The binder covered a stretch of β-strands and adjoining loops on the N-terminal domain of an ATP synthase F1 delta/epsilon subunit from a Bacillota bacterium. The strands offered a largely hydrophobic face, bordered by polar and charged side chains, and the binder was a 92-residue miniprotein with three helices. All structures and binding effects described here were predicted by computation, and none was measured.

Target sequence: MNNLFDVDIICDEKPTISFEATLINVKTSSGVRGIMANCDPVVAILIPSVIEIVKDNNRNKIRIGEGFLSFNKKATILVKDYEAI

Starting binder sequence: NNYSSLAQQIADGSTRFEAAAKKMVKLIKENGDPFGADNLEGEIKAAEKMLKLLEKELKKLKKEKDPDEEEIAAQKAMIKLSKAFIKFLKKQ

Computed backbone of the complex, before any changes:
């Protein structure tokens, strides 16, 4: 039922933006990966791409540059730059 | 006069970024799993490319007319994170 987790997108020269999500889709050199609240802890290097942050009836698309992802009950995404689209 | 200045807001961004990067280094050392276990060579190459770009950016930041020490510290933390990732991937 409540499969929400927090997502922070942290950038050096732009404000941190935050979301609640039921699913995020991110891209590594190995392909697109989905993360949900019950996933085991994971770390990843993100390539320049458009990530998707999904909550029920909302989809937020964020264009990112190179970055890093850490997930353990909460997703933290560190990027050189972002742009909400 | 307890307002936040624009300079303070920008400094807070770099400080938060540096802290998050340091936390990720710890997480990699403790218990993180990598994406792409079936393409570790590709992940390592991507991480090495990113490290080279980050090192070039650090040199640029240090050569600026008025270097920003907090921005430099944030960049160094990201370089340390990238190195930790590469070491972690090579151990898989």
């Amino acid at each position: 039922m409540n499969n929400l987790f927090d997502v922070d997108i942290i950038c050096d020269e732009k404000p941190t933006i935050s979301f609640e999500a039921t699913l995020i889709n991110v891209k590594t050199s190995s392909g697109v990966r989905g993360i949900m609240a019950n996933c085991d802890p994971v770390v990843a290097i993100l390539i320049p791409s458009v990530i998707e942050i999904v909550k029920d009836n909302n989809r937020n698309k964020i264009r990112i540059g190179e970055g890093f992802l850490s997930f353990n009950k909460k997703a933290t995404i560190l990027v050189k730059d972002y742009e909400a689209i | 006069n307890n307002y936040s200045s624009l300079a303070q807001q920008i400094a807070d961004g770099s400080t938060r970024f540096e802290a998050a990067a340091k936390k990720m280094v710890k997480l990699i050392k403790e218990n993180g799993d990598p994406f792409g276990a079936d393409n570790l060579e590709g992940e390592i190459k991507a991480a090495e490319k990113m490290l080279k770009l980050l090192e070039k950016e650090l040199k640029k930041l240090k050569k600026e007319k008025d270097p920003d020490e907090e921005e430099i510290a944030a960049q160094k933390a990201m370089i340390k994170l990238s190195k930790a990732f590469i070491k972690f991937l090579k151990k898989q």

Each candidate was made from, and compared with, the best design so far, called the parent sequence. Swaps were always in the binder, and the residues named as their contacts belonged to the target.

The first candidate changed leucine 6 to tyrosine and isoleucine 10 to threonine, and was classified as enhancing predicted affinity. Position 6 had no steady contact before or after, while position 10 merely went from grazing Asp12 to grazing Glu13. These contacts did not explain the gain. Both swaps entered the parent sequence.

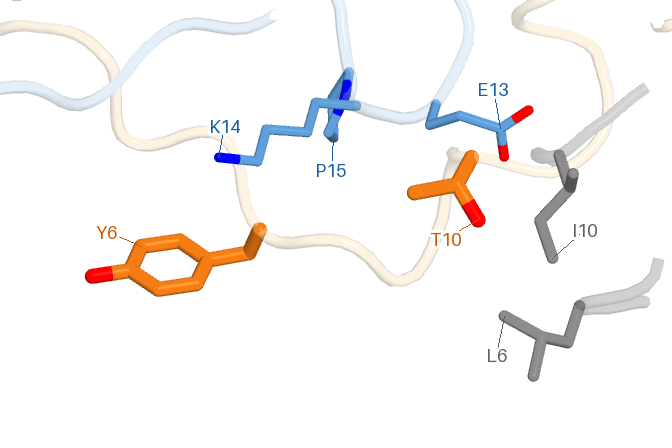
Isoleucine 10 to threonine and leucine 6 to tyrosine near target Glu13, Lys14 and Pro15, with old side chains gray, new ones orange and target residues blue. These views use one predicted model apiece and draw its polar contacts as dashes; the text counts only contacts that most of the models share.

Given valine 25 to alanine, asparagine 31 to glutamine and leucine 81 to alanine, the next candidate was expected to fall short of the parent sequence in binding. Position 25 made no steady contact, position 31 lost a faint one with Pro41, and Ala81 still met Phe68. The two alanines may have thinned the helices' packing, but no swap was isolated.

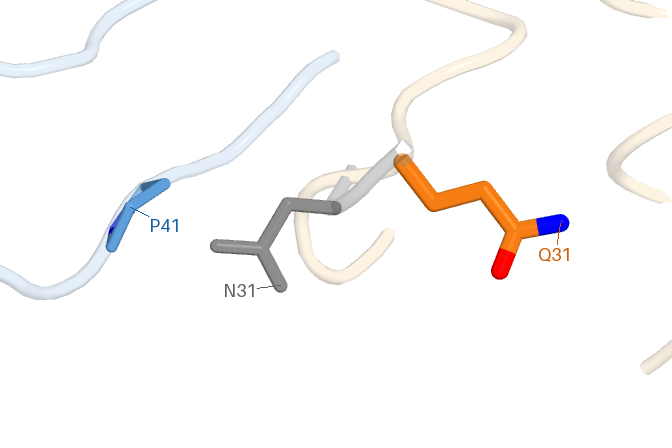
Asparagine 31 to glutamine beside target Pro41.

With phenylalanine 35 to tyrosine, the modelled grip on the target neither tightened nor loosened. This loop residue kept its backbone hydrogen bond with Val43 and its packing against Arg33 and Ala44, but lost Thr28, Ile35, Val42 and Leu69. The phenyl ring's wider contacts apparently contributed little.

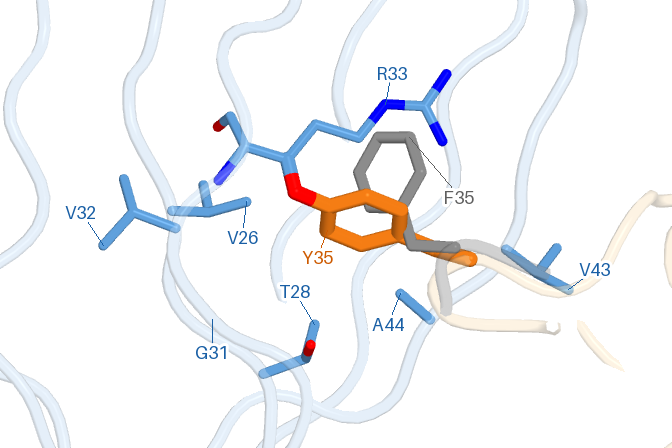
Phenylalanine 35 to tyrosine among target Thr28, Arg33, Val43 and Ala44.

Aspartate 38 to proline was predicted to reduce affinity. The aspartate had formed a salt bridge with Arg33, whereas proline only brushed Ser30. The backbone hydrogen bond between binder Asp33 and target Val43 also disappeared, suggesting that proline both removed a useful charge and distorted the loop.

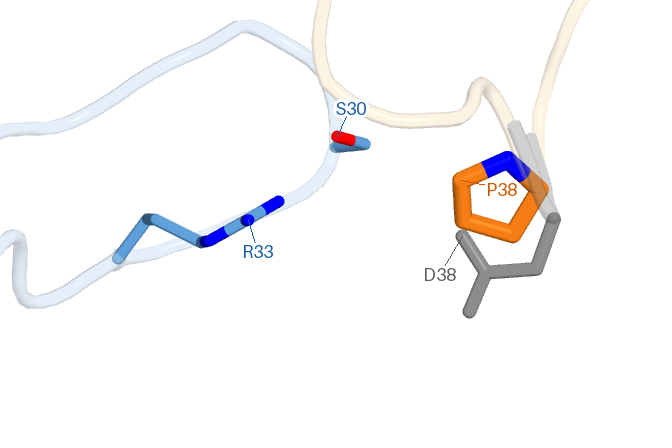
Aspartate 38 to proline near target Ser30 and Arg33.

A candidate combining alanine 47 to leucine with methionine 50 to isoleucine was expected to bind far more weakly than the parent sequence. In the second helix, Ala47 had grazed Ile45, and Met50 had lain against Glu66, Gly67 and Phe68. The variant could not be placed reliably on the target, so crowding by the branched side chains remained a conjecture.

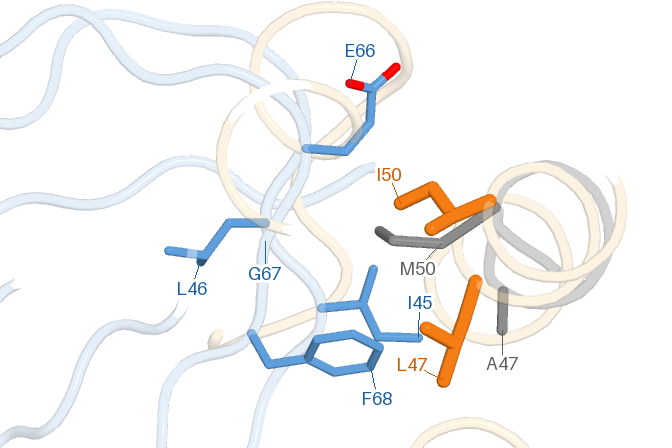
Methionine 50 to isoleucine and alanine 47 to leucine, overlaid on the earlier pose, near target Ile45, Glu66, Gly67 and Phe68.

When serine 5 to aspartate, phenylalanine 17 to arginine and methionine 24 to leucine were combined, the predicted grip loosened. Position 5 stayed out of contact, and Arg17 gained a salt bridge with Asp12 while losing Ile10. Of Met24's partners, Phe68, Leu69, Ser70, Thr76 and Leu78, leucine retained only the last. Lost packing along the first helix plausibly outweighed the new charge pair.

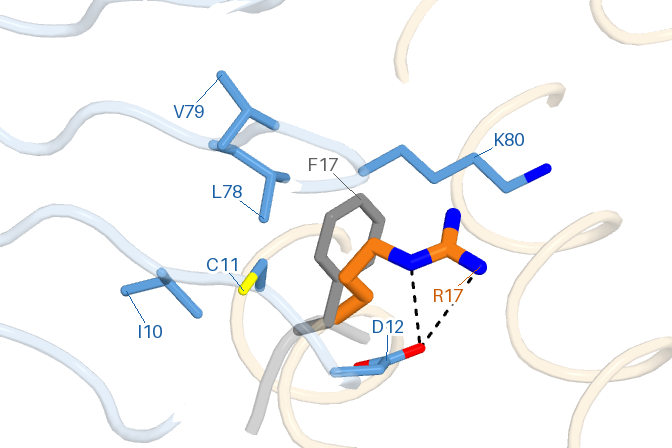
Phenylalanine 17 to arginine near target Ile10, Cys11, Asp12 and Leu78.

Phenylalanine 35 to aspartate was classified as strongly enhancing predicted affinity. The backbone bond with Val43 survived, and where the ring had only packed, the carboxylate formed hydrogen bonds with Thr28 and Ser30 and a salt bridge with Arg33. Two hydroxyls and a positive charge evidently suited a small acid better than either aromatic residue. Elsewhere, binder Arg16 gained hydrogen bonds to the backbone of target Cys11 and Lys14. The swap was carried forward.

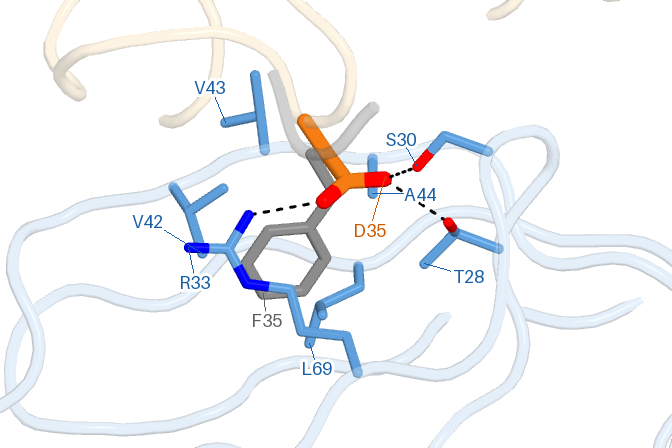
Phenylalanine 35 to aspartate among target Thr28, Ser30, Arg33 and Val43.

Given asparagine 31 to glycine, leucine 81 to isoleucine and phenylalanine 85 to leucine, binding was expected to roughly equal that of the parent sequence. Gly31 gave up only glancing contacts. In the third helix, Ile81 still reached Phe68, and Leu85 kept Val43, Ile45 and Phe68, losing only Ala44. Most of the hydrophobic cover thus remained, and the parent sequence was retained.

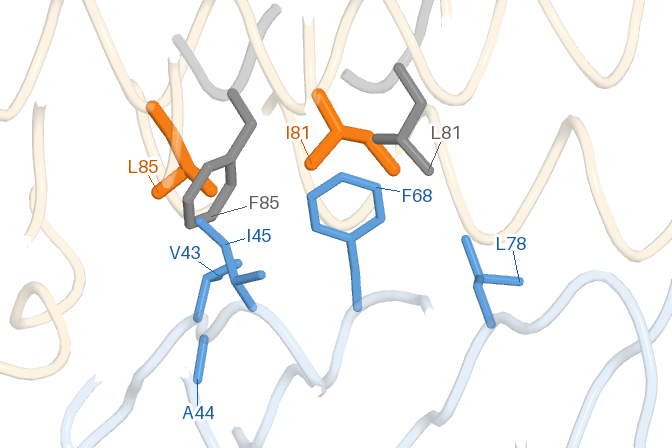
Phenylalanine 85 to leucine and leucine 81 to isoleucine against target Val43, Ile45 and Phe68.

With serine 14 to proline and glutamate 43 to isoleucine, the computed grip loosened greatly. Ser14 had made a backbone hydrogen bond to Asp12, and Glu43 had hydrogen-bonded to Ser29. Proline made no steady contact, while isoleucine, unable to form a side-chain hydrogen bond, lay against Val43 instead. Either lost polar anchor could have been responsible.

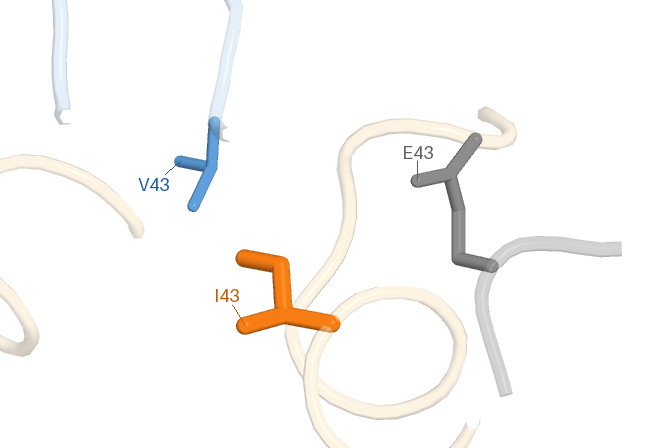
Glutamate 43 to isoleucine near target Val43, with the old binder overlaid on the new pose.

Serine 5 to glutamine was classified as neutral for predicted affinity. The serine had no steady partner and the glutamine only skimmed Asn60, consistent with a peripheral position. The swap was not kept.

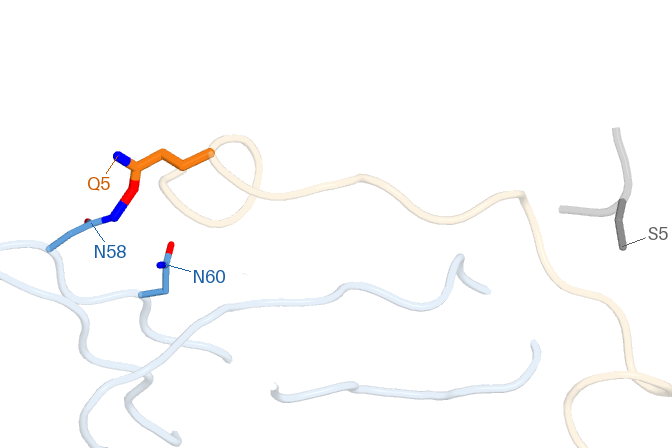
Serine 5 to glutamine near target Asn58 and Asn60, with the old binder overlaid on the new pose.

The candidate carrying asparagine 31 to glycine, aspartate 35 to isoleucine and phenylalanine 85 to leucine was expected to fall far short of the parent sequence in binding. Gly31 had no steady contact. Ile35 retained only Ala44, forfeiting the hydrogen bonds and salt bridge, and Leu85 retained only Ile45. Losing the polar network was probably costly, but its share could not be separated from that of position 85.

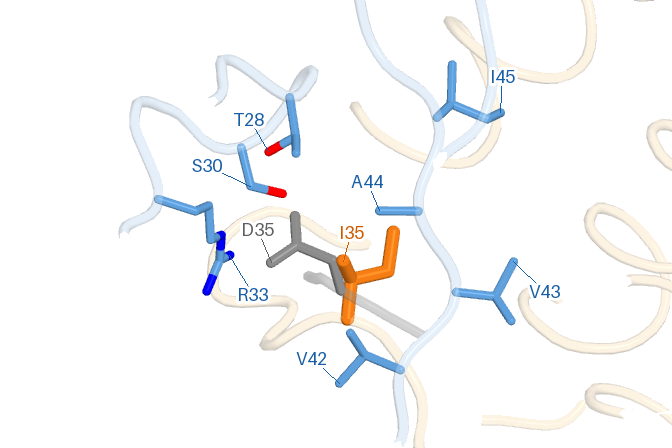
Aspartate 35 to isoleucine among target Thr28, Ser30, Arg33 and Ala44.

With phenylalanine 85 to leucine alone, the modelled grip loosened sharply. Leucine reached Ile45 and Phe68 but no longer Val43 or Ala44, suggesting that the larger ring spanned this patch more dependably. Leucine had been tolerated alongside Gly31 and Ile81, where it still touched Val43, so its cost seemed to depend on its neighbours.

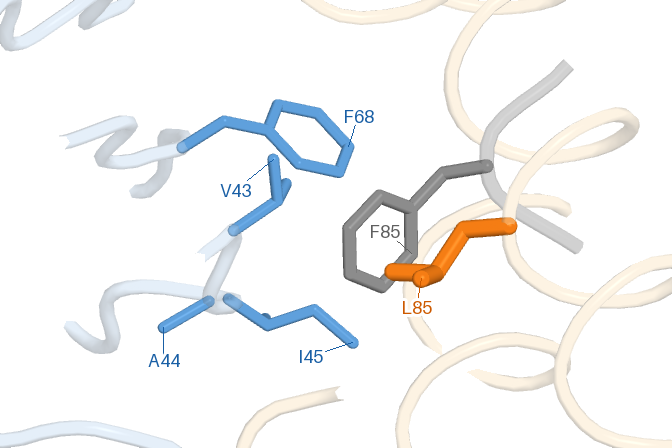
Phenylalanine 85 to leucine against target Val43, Ala44, Ile45 and Phe68.

Glutamate 71 to arginine with methionine 78 to glutamine was predicted to reduce affinity greatly. Arg71 replaced a like-charge approach to Glu13 with salt bridges to Asp12 and Glu13. However, Met78 had packed against Phe68, Leu78 and Lys80, and the polar glutamine made only marginal contact. Exposed charge pairs probably could not repay the lost hydrophobic packing, although neither swap was tried alone.

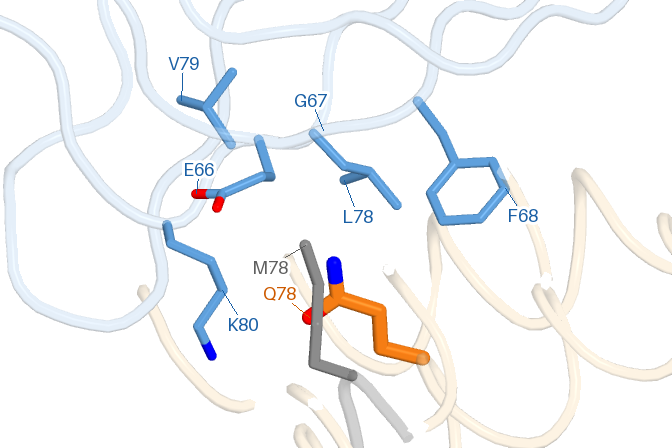
Methionine 78 to glutamine near target Phe68, Leu78 and Lys80.

Given alanine 74 to glycine and phenylalanine 85 to leucine, the variant was expected to bind far less well than the parent sequence. Gly74 lost the alanine's contact with Asp12, and Leu85 touched only Ile45. Glycine can destabilize a helix, but the leucine had caused a large drop by itself, leaving the glycine's role unclear.

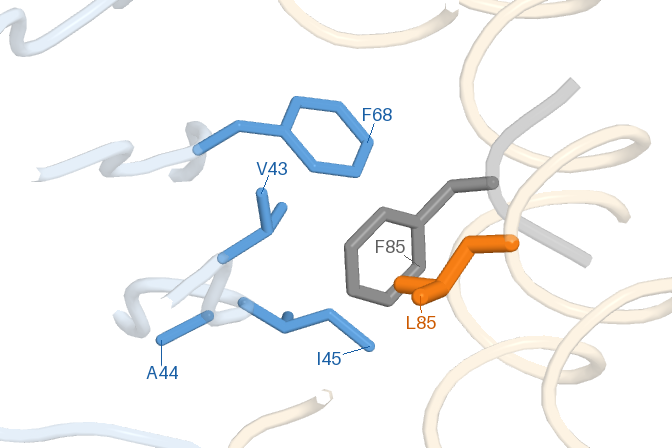
Phenylalanine 85 to leucine beside target Val43, Ala44, Ile45 and Phe68.

With isoleucine 28 to tyrosine, the predicted grip slackened greatly. Both side chains rested against Val43, so the direct contact did not account for it. Binder Leu27 lost its packing against target Ser70, and binder Glu43 against target Ser29, hinting that the bulkier ring disturbed the seating of the helices.

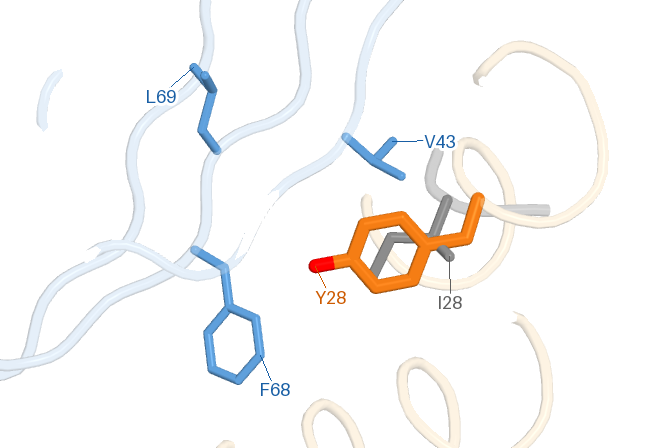
Isoleucine 28 to tyrosine near target Val43, Phe68 and Leu69.

Aspartate 33 to glycine was classified as reducing predicted affinity. The aspartate's backbone had hydrogen-bonded with that of Val43, whereas glycine only skirted Val42 and Val43. Glycine has the same bonding groups in its backbone, so its greater flexibility may have let the loop slip.

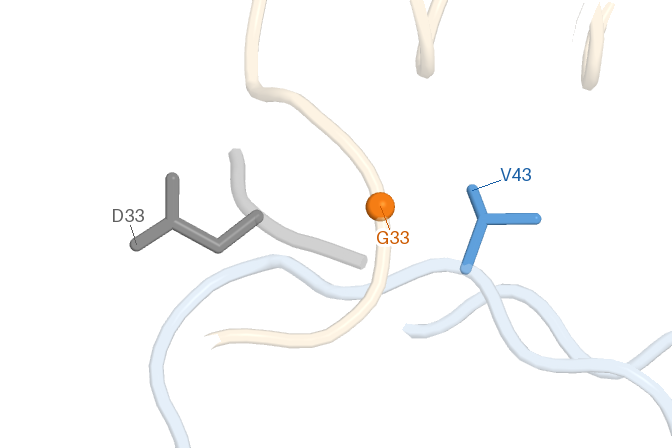
Aspartate 33 to glycine beside target Val43.

Given asparagine 31 to glycine, leucine 53 to lysine and leucine 54 to phenylalanine, the candidate was expected to surpass the parent sequence in binding. Gly31 shed faint contacts with Pro41 and Asn72. Lys53 formed a salt bridge with Glu66 where leucine had lacked a steady partner, and Phe54 added packing against Glu66 to that against Lys80. The second helix plausibly gained from engaging this charged rim, though no single swap could be credited. All three were kept.

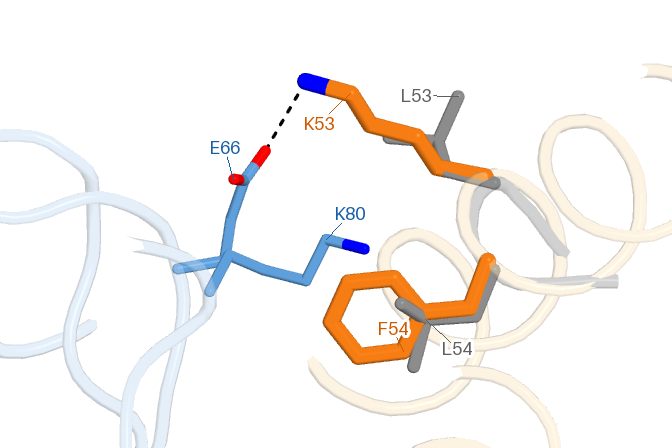
Leucine 54 to phenylalanine and leucine 53 to lysine near target Glu66 and Lys80.

That candidate was the best overall, with a confidently modelled interface and far stronger predicted binding than the starting design. It carried Tyr6, Thr10, Gly31, Asp35, Lys53 and Phe54.

Final binder sequence: NNYSSYAQQTADGSTRFEAAAKKMVKLIKEGGDPDGADNLEGEIKAAEKMLKKFEKELKKLKKEKDPDEEEIAAQKAMIKLSKAFIKFLKKQ

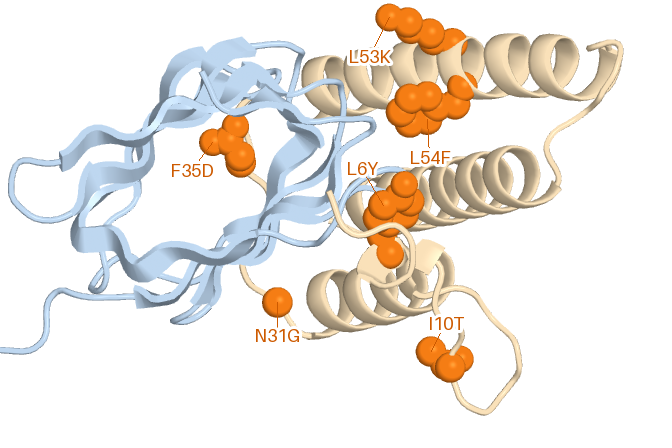
The final complex, with the target pale blue, the binder pale orange and side chains differing from the start as orange spheres.

The predictions favored hydrophobic cover over the target's strands, centred on Val43, Ile45, Phe68 and Leu78. The binder supplied it through methionines at positions 24, 50 and 78, aromatic rings at 17 and 85, and an aliphatic residue at 81. Around this face they favored matched polar partners, most clearly a small acid at binder position 35 facing target Thr28, Ser30 and Arg33. Binder Asp33 and Asp35 paired their backbones with target Val43, binder Glu43 bonded to target Ser29, and binder Arg16 held the target backbone around Cys11. Lysine at 53 and phenylalanine at 54 were favored as part of a combination engaging target Glu66 and Lys80.

The predictions disfavored proline at binder position 38, glycine at 33, tyrosine at 28 and, in most settings, leucine at 85. They also went against candidates that shortened the methionines or made them polar, even when a salt bridge was gained elsewhere.